# Exploring an antibody interface with a UPF0102 protein

The antibody Fv covered a stretch of strand, adjoining loops and parts of the nearby helices on its target, UPF0102 protein A2582_01510 from Candidatus Paceibacterota. All structures and outcomes here were computed rather than measured, and real binding may differ.

Target: MTGAIGEQIACDFLVKNGYQILDRNLVFKKHEIDLIALDKRHQELVFVEVKTRQTGQFGNPSNAVGKTKLKSLQYVAQQYLRTTDLRNLYRFDIIAVTPGGVEHFENVTWP

Starting design: VH: DVQLQESGPSLVKPSQTLSLTCSVTGDSDLSGHWSWIRKFPGNRLEYMGFVTSSGSAYYNPSLKSRISITRDTSKNQYYLDLNSVTTEDTATYYCANYHGYYWGQGTLVTVSA VL: DIVLTQSPATLSVTPGNSVSLSCRASQSVYSLLHWYQQKSHESPRLLIKYTDMRASGIPSRFSGSGSGTDFTLSINSVETEDFGMYFCQQRFEPPYTFGGGTKLEIK

Predicted complex (target, then binder):
């Protein structure tokens, strides 16, 4: 499964589950976010990393987010809010895509 | 307030390089991507490309062999170079921020012998 | 490239009446569609971002709707300052193409 196909599956999953897609493949100063969506139910911006696998199972994705990556993601989120004049709270999610389905891990950076 | 202003020649001869500058002033903490867009006679808009905050650029494939978009962050200036112009490149040229919230006033460039 | 087809090309309206402008994409752009207004000798002005979110300072008579491939800009009770060109732009995939425009003119 390619990254492009995985991203499309993630977009369709998010829309089906009440999210509005706002941006994709956003880069700020060499930091990149795969997707940005609005959680319509909670009015919260969601910065999404899409992970794809050809086979196997996903481990705990929260263990894959280190302090350096968290700071990078927070920087991108703050720049996005500033440059788009959005005032929402935000969170970081992971969507894991395999041939067997989609798993959505919400708020993976919450302490 | 953020303000953008395009500057450069209003008349360019065929086969020359069209060079434009976008100067950004006002609320200066907009470190992001900046775009060039042009409007042809007859109201057709064309997205030309953008330059990122890191200096990388995207170019519309229709222009890729002729276009260069660059920046000088110390001056808050963004540049468009379009090589080998023809009369088909006559248009009003705009700079804009990546998300389309801020636009310059536009500059008409006529390509004529 | 993603093609955006705007219709009608020209829309004549008496001030006070309501109108809807159409933008159709050649493939799904999800909700990544913006609407701009452009009057003669002016720069484009962002009206609606992300399909249905009004940009700052835009009057509430402007609204957007749609998703995927079919999008609508609605103007309730058109005012005389609303006449001009309207363009949609997709932000899903570069080049971030524009529609051909709809001219809104007085009937």

H: and L: mark the binder's heavy and light chains, and target residues have no prefix. Numbering is sequential along each chain.

Initially, the light chain lay along the target's strand from Gln20 to Arg24 and reached the helix around Asp12. The heavy chain met Val27, Lys29, Arg82 and Thr84.

## 1. H:p.His99Asp

The prediction was that H:p.His99Asp greatly weakened binding. In CDR-H3, H:His99 had rested against the target's Thr84, but with aspartate the binder could not be placed reliably. A short, charged side chain may have been a poor substitute for a ring against this helix. The starting design stayed.

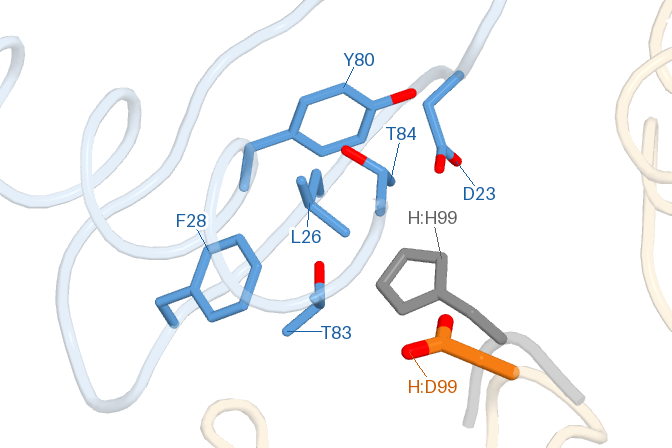
H:p.His99Asp is shown with the old side chain in gray, the new one in orange and target residues, including Tyr80, Thr83 and Thr84, in blue. Throughout, dashed lines are the polar contacts of just the one model drawn; the discussion ignores those that don't recur across predictions.

## 2. H:p.Gly32Asn

With H:p.Gly32Asn, predicted binding ranked alongside that of the starting design. H:Gly32 in CDR-H1 had only grazed Phe28, whereas asparagine leaned on Thr83. The added contact brought no clear benefit, and the swap was not kept.

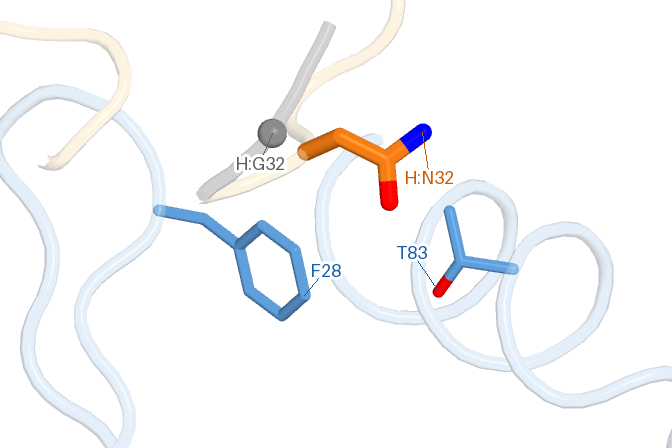
H:p.Gly32Asn is shown with target Phe28 and Thr83.

## 3. H:p.Ser53Asp

The H:p.Ser53Asp variant was modelled to bind more tightly than the starting design. In CDR-H2, serine had hydrogen-bonded to the Lys29 backbone, while aspartate lay against both Phe28 and Lys29. Its negative charge plausibly suited the nearby lysine. Elsewhere, H:Leu30 gained contact with Thr83, and the H:Asp29 backbone lost its hydrogen bond to Arg82. The swap was carried forward.

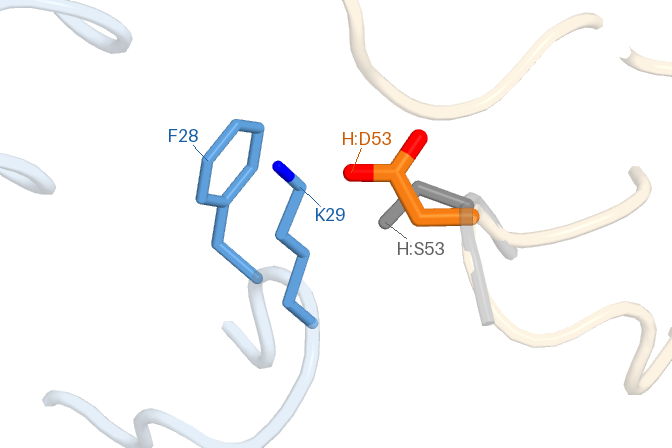
H:p.Ser53Asp is shown with target Phe28 and Lys29.

## 4. L:p.Ser31Asn

Variant L:p.Ser31Asn was computed to lower affinity sharply relative to the best design so far. L:Ser31 in CDR-L1 had touched Gln20 and hydrogen-bonded to the Ile21 backbone. Asparagine yielded no trustworthy arrangement of the complex, perhaps because it needed more room so close to the strand. Serine stayed.

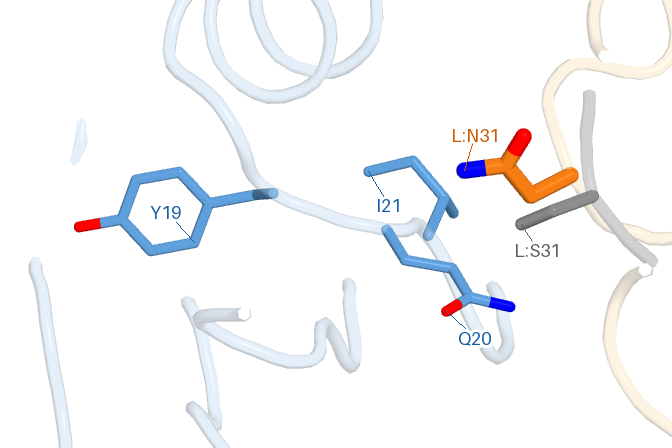
L:p.Ser31Asn is shown with target Tyr19, Gln20 and Ile21.

## 5. L:p.Phe92Glu

With L:p.Phe92Glu, the modelled association deteriorated badly. L:Phe92 in CDR-L3 had lain against Arg24 and hydrogen-bonded to it through its own backbone. Glutamate found no lasting contact, although its charge might seem suited to arginine.

H:Asp29 and H:Ser31 gained backbone hydrogen bonds to Gln79, and H:Ser31 also bonded to Tyr75. However, L:Tyr30 lost Cys11 and L:Asp52 lost its bond to Gln20. The ring may have helped seat the light chain, and it was retained.

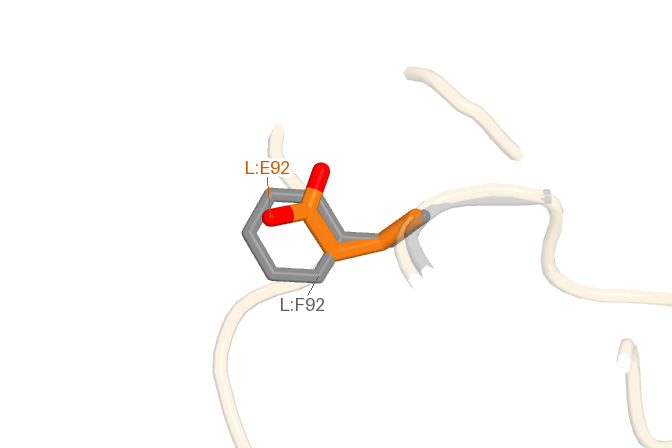
L:p.Phe92Glu is shown with the old binder laid onto the new pose and no target residue close enough to draw.

## 6. H:p.Tyr98Phe

With H:p.Tyr98Phe, expected binding was about level with the best design so far. Removing the hydroxyl let this CDR-H3 ring settle against Leu26, which it had only brushed, and L:Tyr50 gained a hydrogen bond to Asp23. The hydroxyl appeared dispensable, but the swap was not adopted.

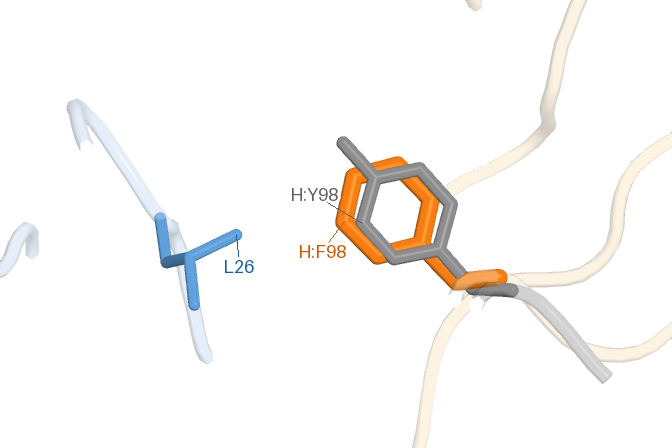
H:p.Tyr98Phe is shown with target Leu26.

## 7. H:p.Ser31Asn

The H:p.Ser31Asn variant was predicted to form a tighter complex than the best design so far. Serine in CDR-H1 had rested on Phe28, whereas asparagine only skimmed Phe28 and Gln79. Nearby, H:His33 gained packing against Phe28, so the benefit may have come through that neighbour. This swap was kept along with H:p.Ser53Asp.

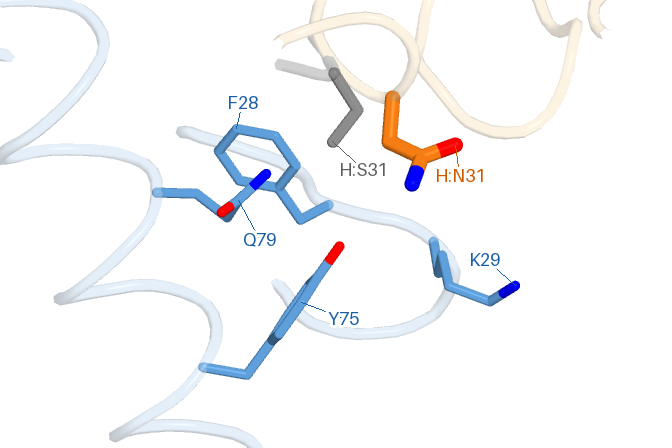
H:p.Ser31Asn is shown with target Phe28, Lys29, Tyr75 and Gln79.

## 8. L:p.Glu93Phe

Variant L:p.Glu93Phe was predicted to be strongly affinity-lowering and was dropped. Both side chains at this CDR-L3 position made only glancing contact with Arg24, though H:His33 lost its packing against Phe28. The local contacts did not explain so large a decline.

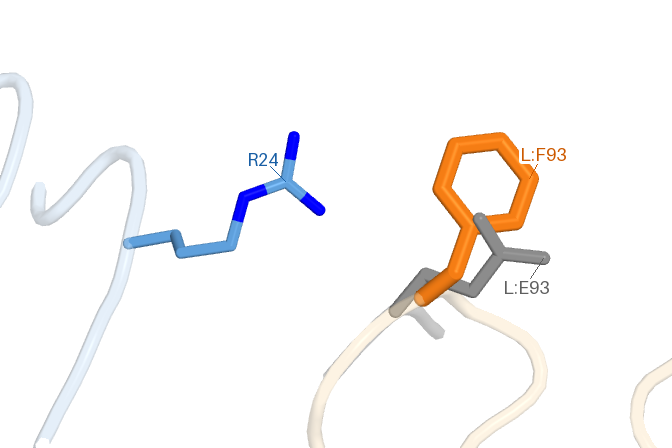
L:p.Glu93Phe is shown with target Arg24.

## 9. L:p.Asp52His

With L:p.Asp52His, the computed association worsened greatly. Histidine preserved the hydrogen bond from this CDR-L2 position to Gln20, and H:Tyr98 gained packing against Leu26. The contacts left the decline unexplained, although the lost negative charge or added bulk could have mattered. Aspartate stayed.

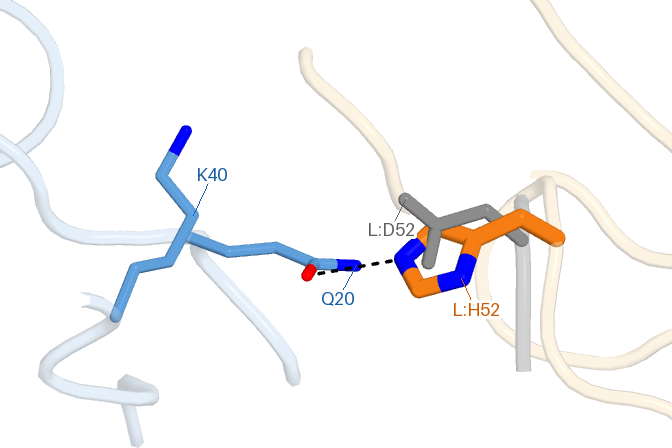
L:p.Asp52His is shown with target Gln20 and Lys40.

## 10. L:p.Phe92Val

The expectation from modelling was that L:p.Phe92Val weakened binding severely. Phenylalanine had held Arg24 through packing and a backbone hydrogen bond, but valine left the binder's placement uncertain. Hydrophobicity alone seemed insufficient, perhaps because a small, branched side chain could not offer arginine a broad, flat face. The swap was discarded.

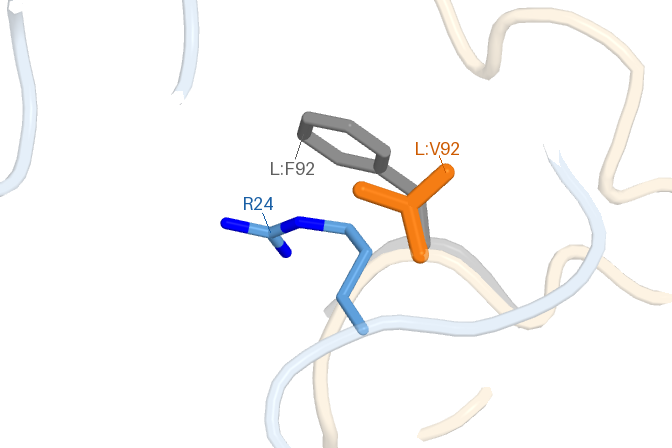
L:p.Phe92Val is shown with target Arg24, the variant laid onto the earlier design's pose.

## 11. L:p.Phe92Glu

With L:p.Phe92Glu, now in a design carrying H:p.Ser31Asn, predicted binding ranked far below the best design so far. This time glutamate formed a salt bridge with Arg24, replacing phenylalanine's packing and backbone bond. H:Asn97 gained a hydrogen bond to the Thr83 backbone and L:Tyr30 gained one to Gln8, while L:Leu32 lost its packing against Asp23. Charge pairing apparently could not replace the ring, so phenylalanine stayed.

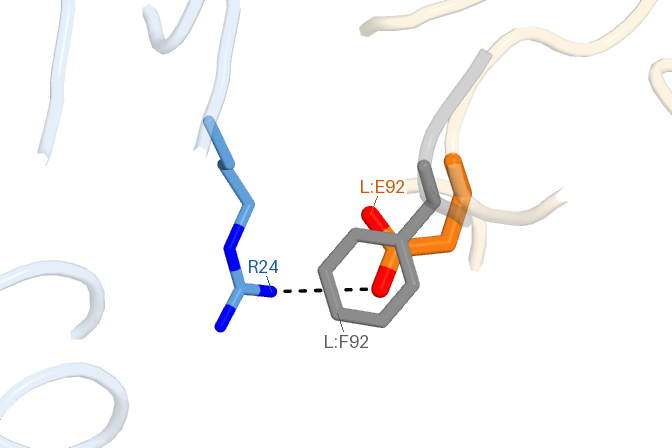
L:p.Phe92Glu is shown with target Arg24.

## 12. H:p.His33Phe

The H:p.His33Phe variant was modelled to bind less tightly than the best design so far. H:His33 in CDR-H1 had combined packing against Phe28 with a hydrogen bond to the Val27 backbone. Phenylalanine touched both residues but had no polar ring atom to make that bond, which probably explained the cost. Histidine was retained.

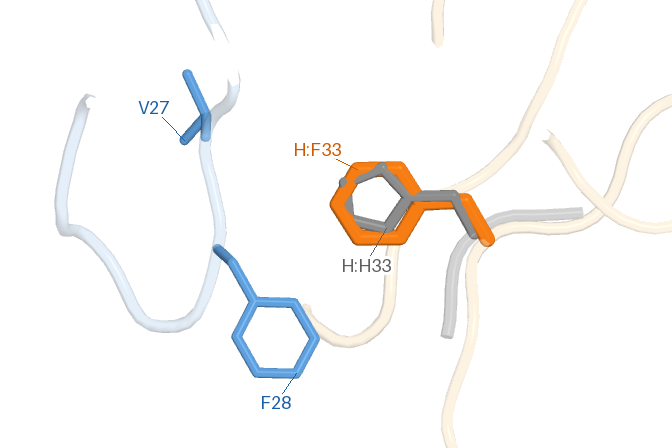
H:p.His33Phe is shown with target Val27 and Phe28.

## 13. H:p.Asp53Asn

Variant H:p.Asp53Asn was computed to reduce affinity steeply. By this stage, H:Asp53 lay against Phe28 and Lys29 and hydrogen-bonded to the Lys29 backbone. Asparagine made no persistent contact, and H:His33 lost its packing against Phe28. Given their similar shapes, aspartate's advantage probably lay in its charge or in how it accepted hydrogen bonds. The swap was set aside.

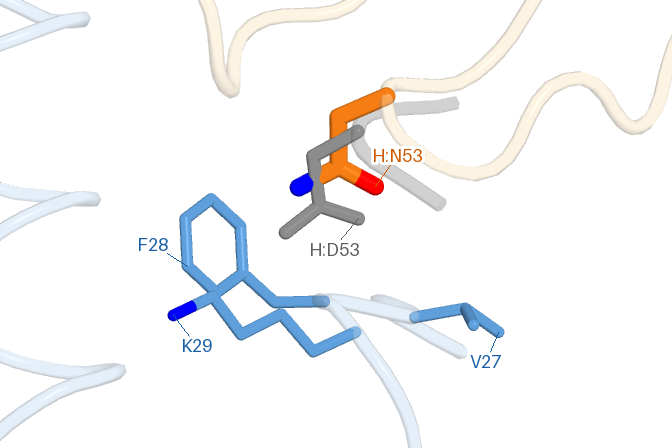
H:p.Asp53Asn is shown with target Val27, Phe28 and Lys29.

## 14. L:p.Met53Thr

With L:p.Met53Thr, the predicted association became much poorer. L:Met53 in CDR-L2 had lightly touched Gln20, Leu22, Leu38 and Leu86, whereas threonine gave no dependable model of the complex. Methionine's long, flexible side chain may have covered this leucine-rich patch better than a short polar one could. Methionine stayed.

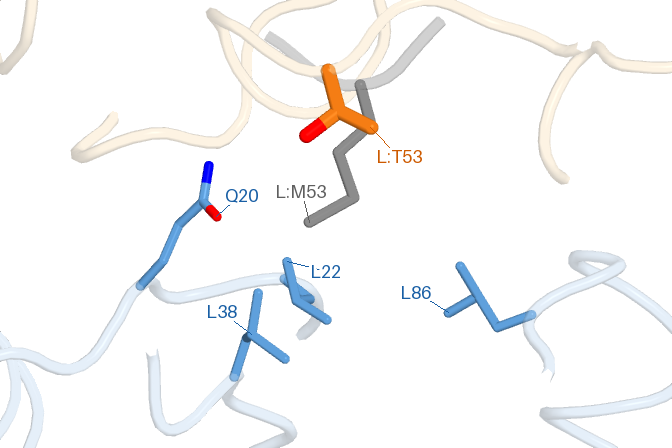
L:p.Met53Thr is shown with target Gln20, Leu22, Leu38 and Leu86.

## 15. H:p.Asp29Ile

The prediction was that H:p.Asp29Ile strengthened binding over the best design so far. H:Asp29 in CDR-H1 had rested against Arg82 and formed a salt bridge with it. Isoleucine had no consistent target contact, but the neighbouring H:Leu30 backbone gained a hydrogen bond to Lys29. The benefit may therefore have come from a shift in the loop. The swap was kept.

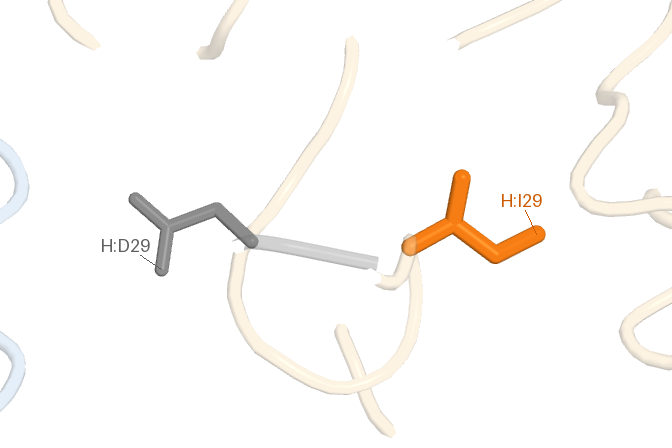
H:p.Asp29Ile is shown with the old binder laid onto the new pose and no target residue close enough to draw.

## The resulting design

The best design overall combined H:p.Ser53Asp, H:p.Ser31Asn and H:p.Asp29Ile, and was predicted to bind far better than the starting design.

Final design: VH: DVQLQESGPSLVKPSQTLSLTCSVTGDSILNGHWSWIRKFPGNRLEYMGFVTDSGSAYYNPSLKSRISITRDTSKNQYYLDLNSVTTEDTATYYCANYHGYYWGQGTLVTVSA VL: DIVLTQSPATLSVTPGNSVSLSCRASQSVYSLLHWYQQKSHESPRLLIKYTDMRASGIPSRFSGSGSGTDFTLSINSVETEDFGMYFCQQRFEPPYTFGGGTKLEIK

Its confidently modelled interface included salt bridges from H:Asp53 to Lys29 and from H:Asp27 to Arg82.

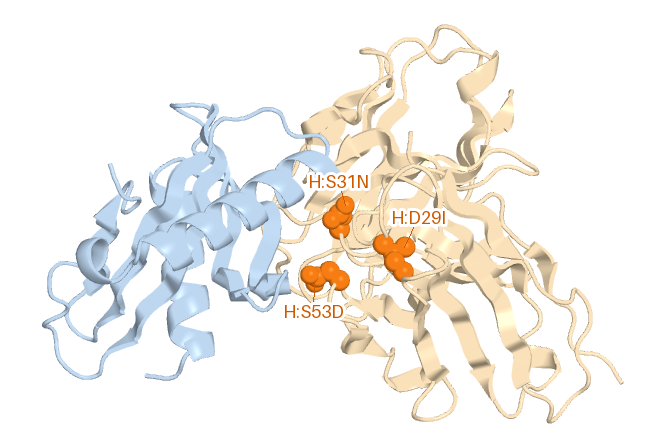
The whole final complex is shown with the target in pale blue, the binder in pale orange and side chains that differ from the start as orange spheres.

## What this target wanted from a binder

Around target Val27 to Lys29, the predictions favored a carboxylate at H:Asp53 and a hydrogen-bonding ring at H:His33. They also favored H:Asn31 and H:Ile29, apparently for effects on their neighbours. Against the helix bearing Tyr80, Thr83 and Thr84, they preferred H:His99 to aspartate.

Along the strand, they favored aromatic L:Phe92 against Arg24, small L:Ser31 and acidic L:Asp52 at Gln20, and long, nonpolar L:Met53 by the leucine patch. L:Tyr30, L:Leu32, L:Lys49, L:Tyr50 and H:Tyr101 also carried the modelled interface but were never varied.

The predictions argued against trading the ring at Arg24 for a salt bridge or a smaller hydrophobic group, and against the swaps that removed the charge of H:Asp53 or L:Asp52. They also advised caution with lightly contacting residues such as L:Met53 and L:Glu93, whose replacement came at a large predicted cost.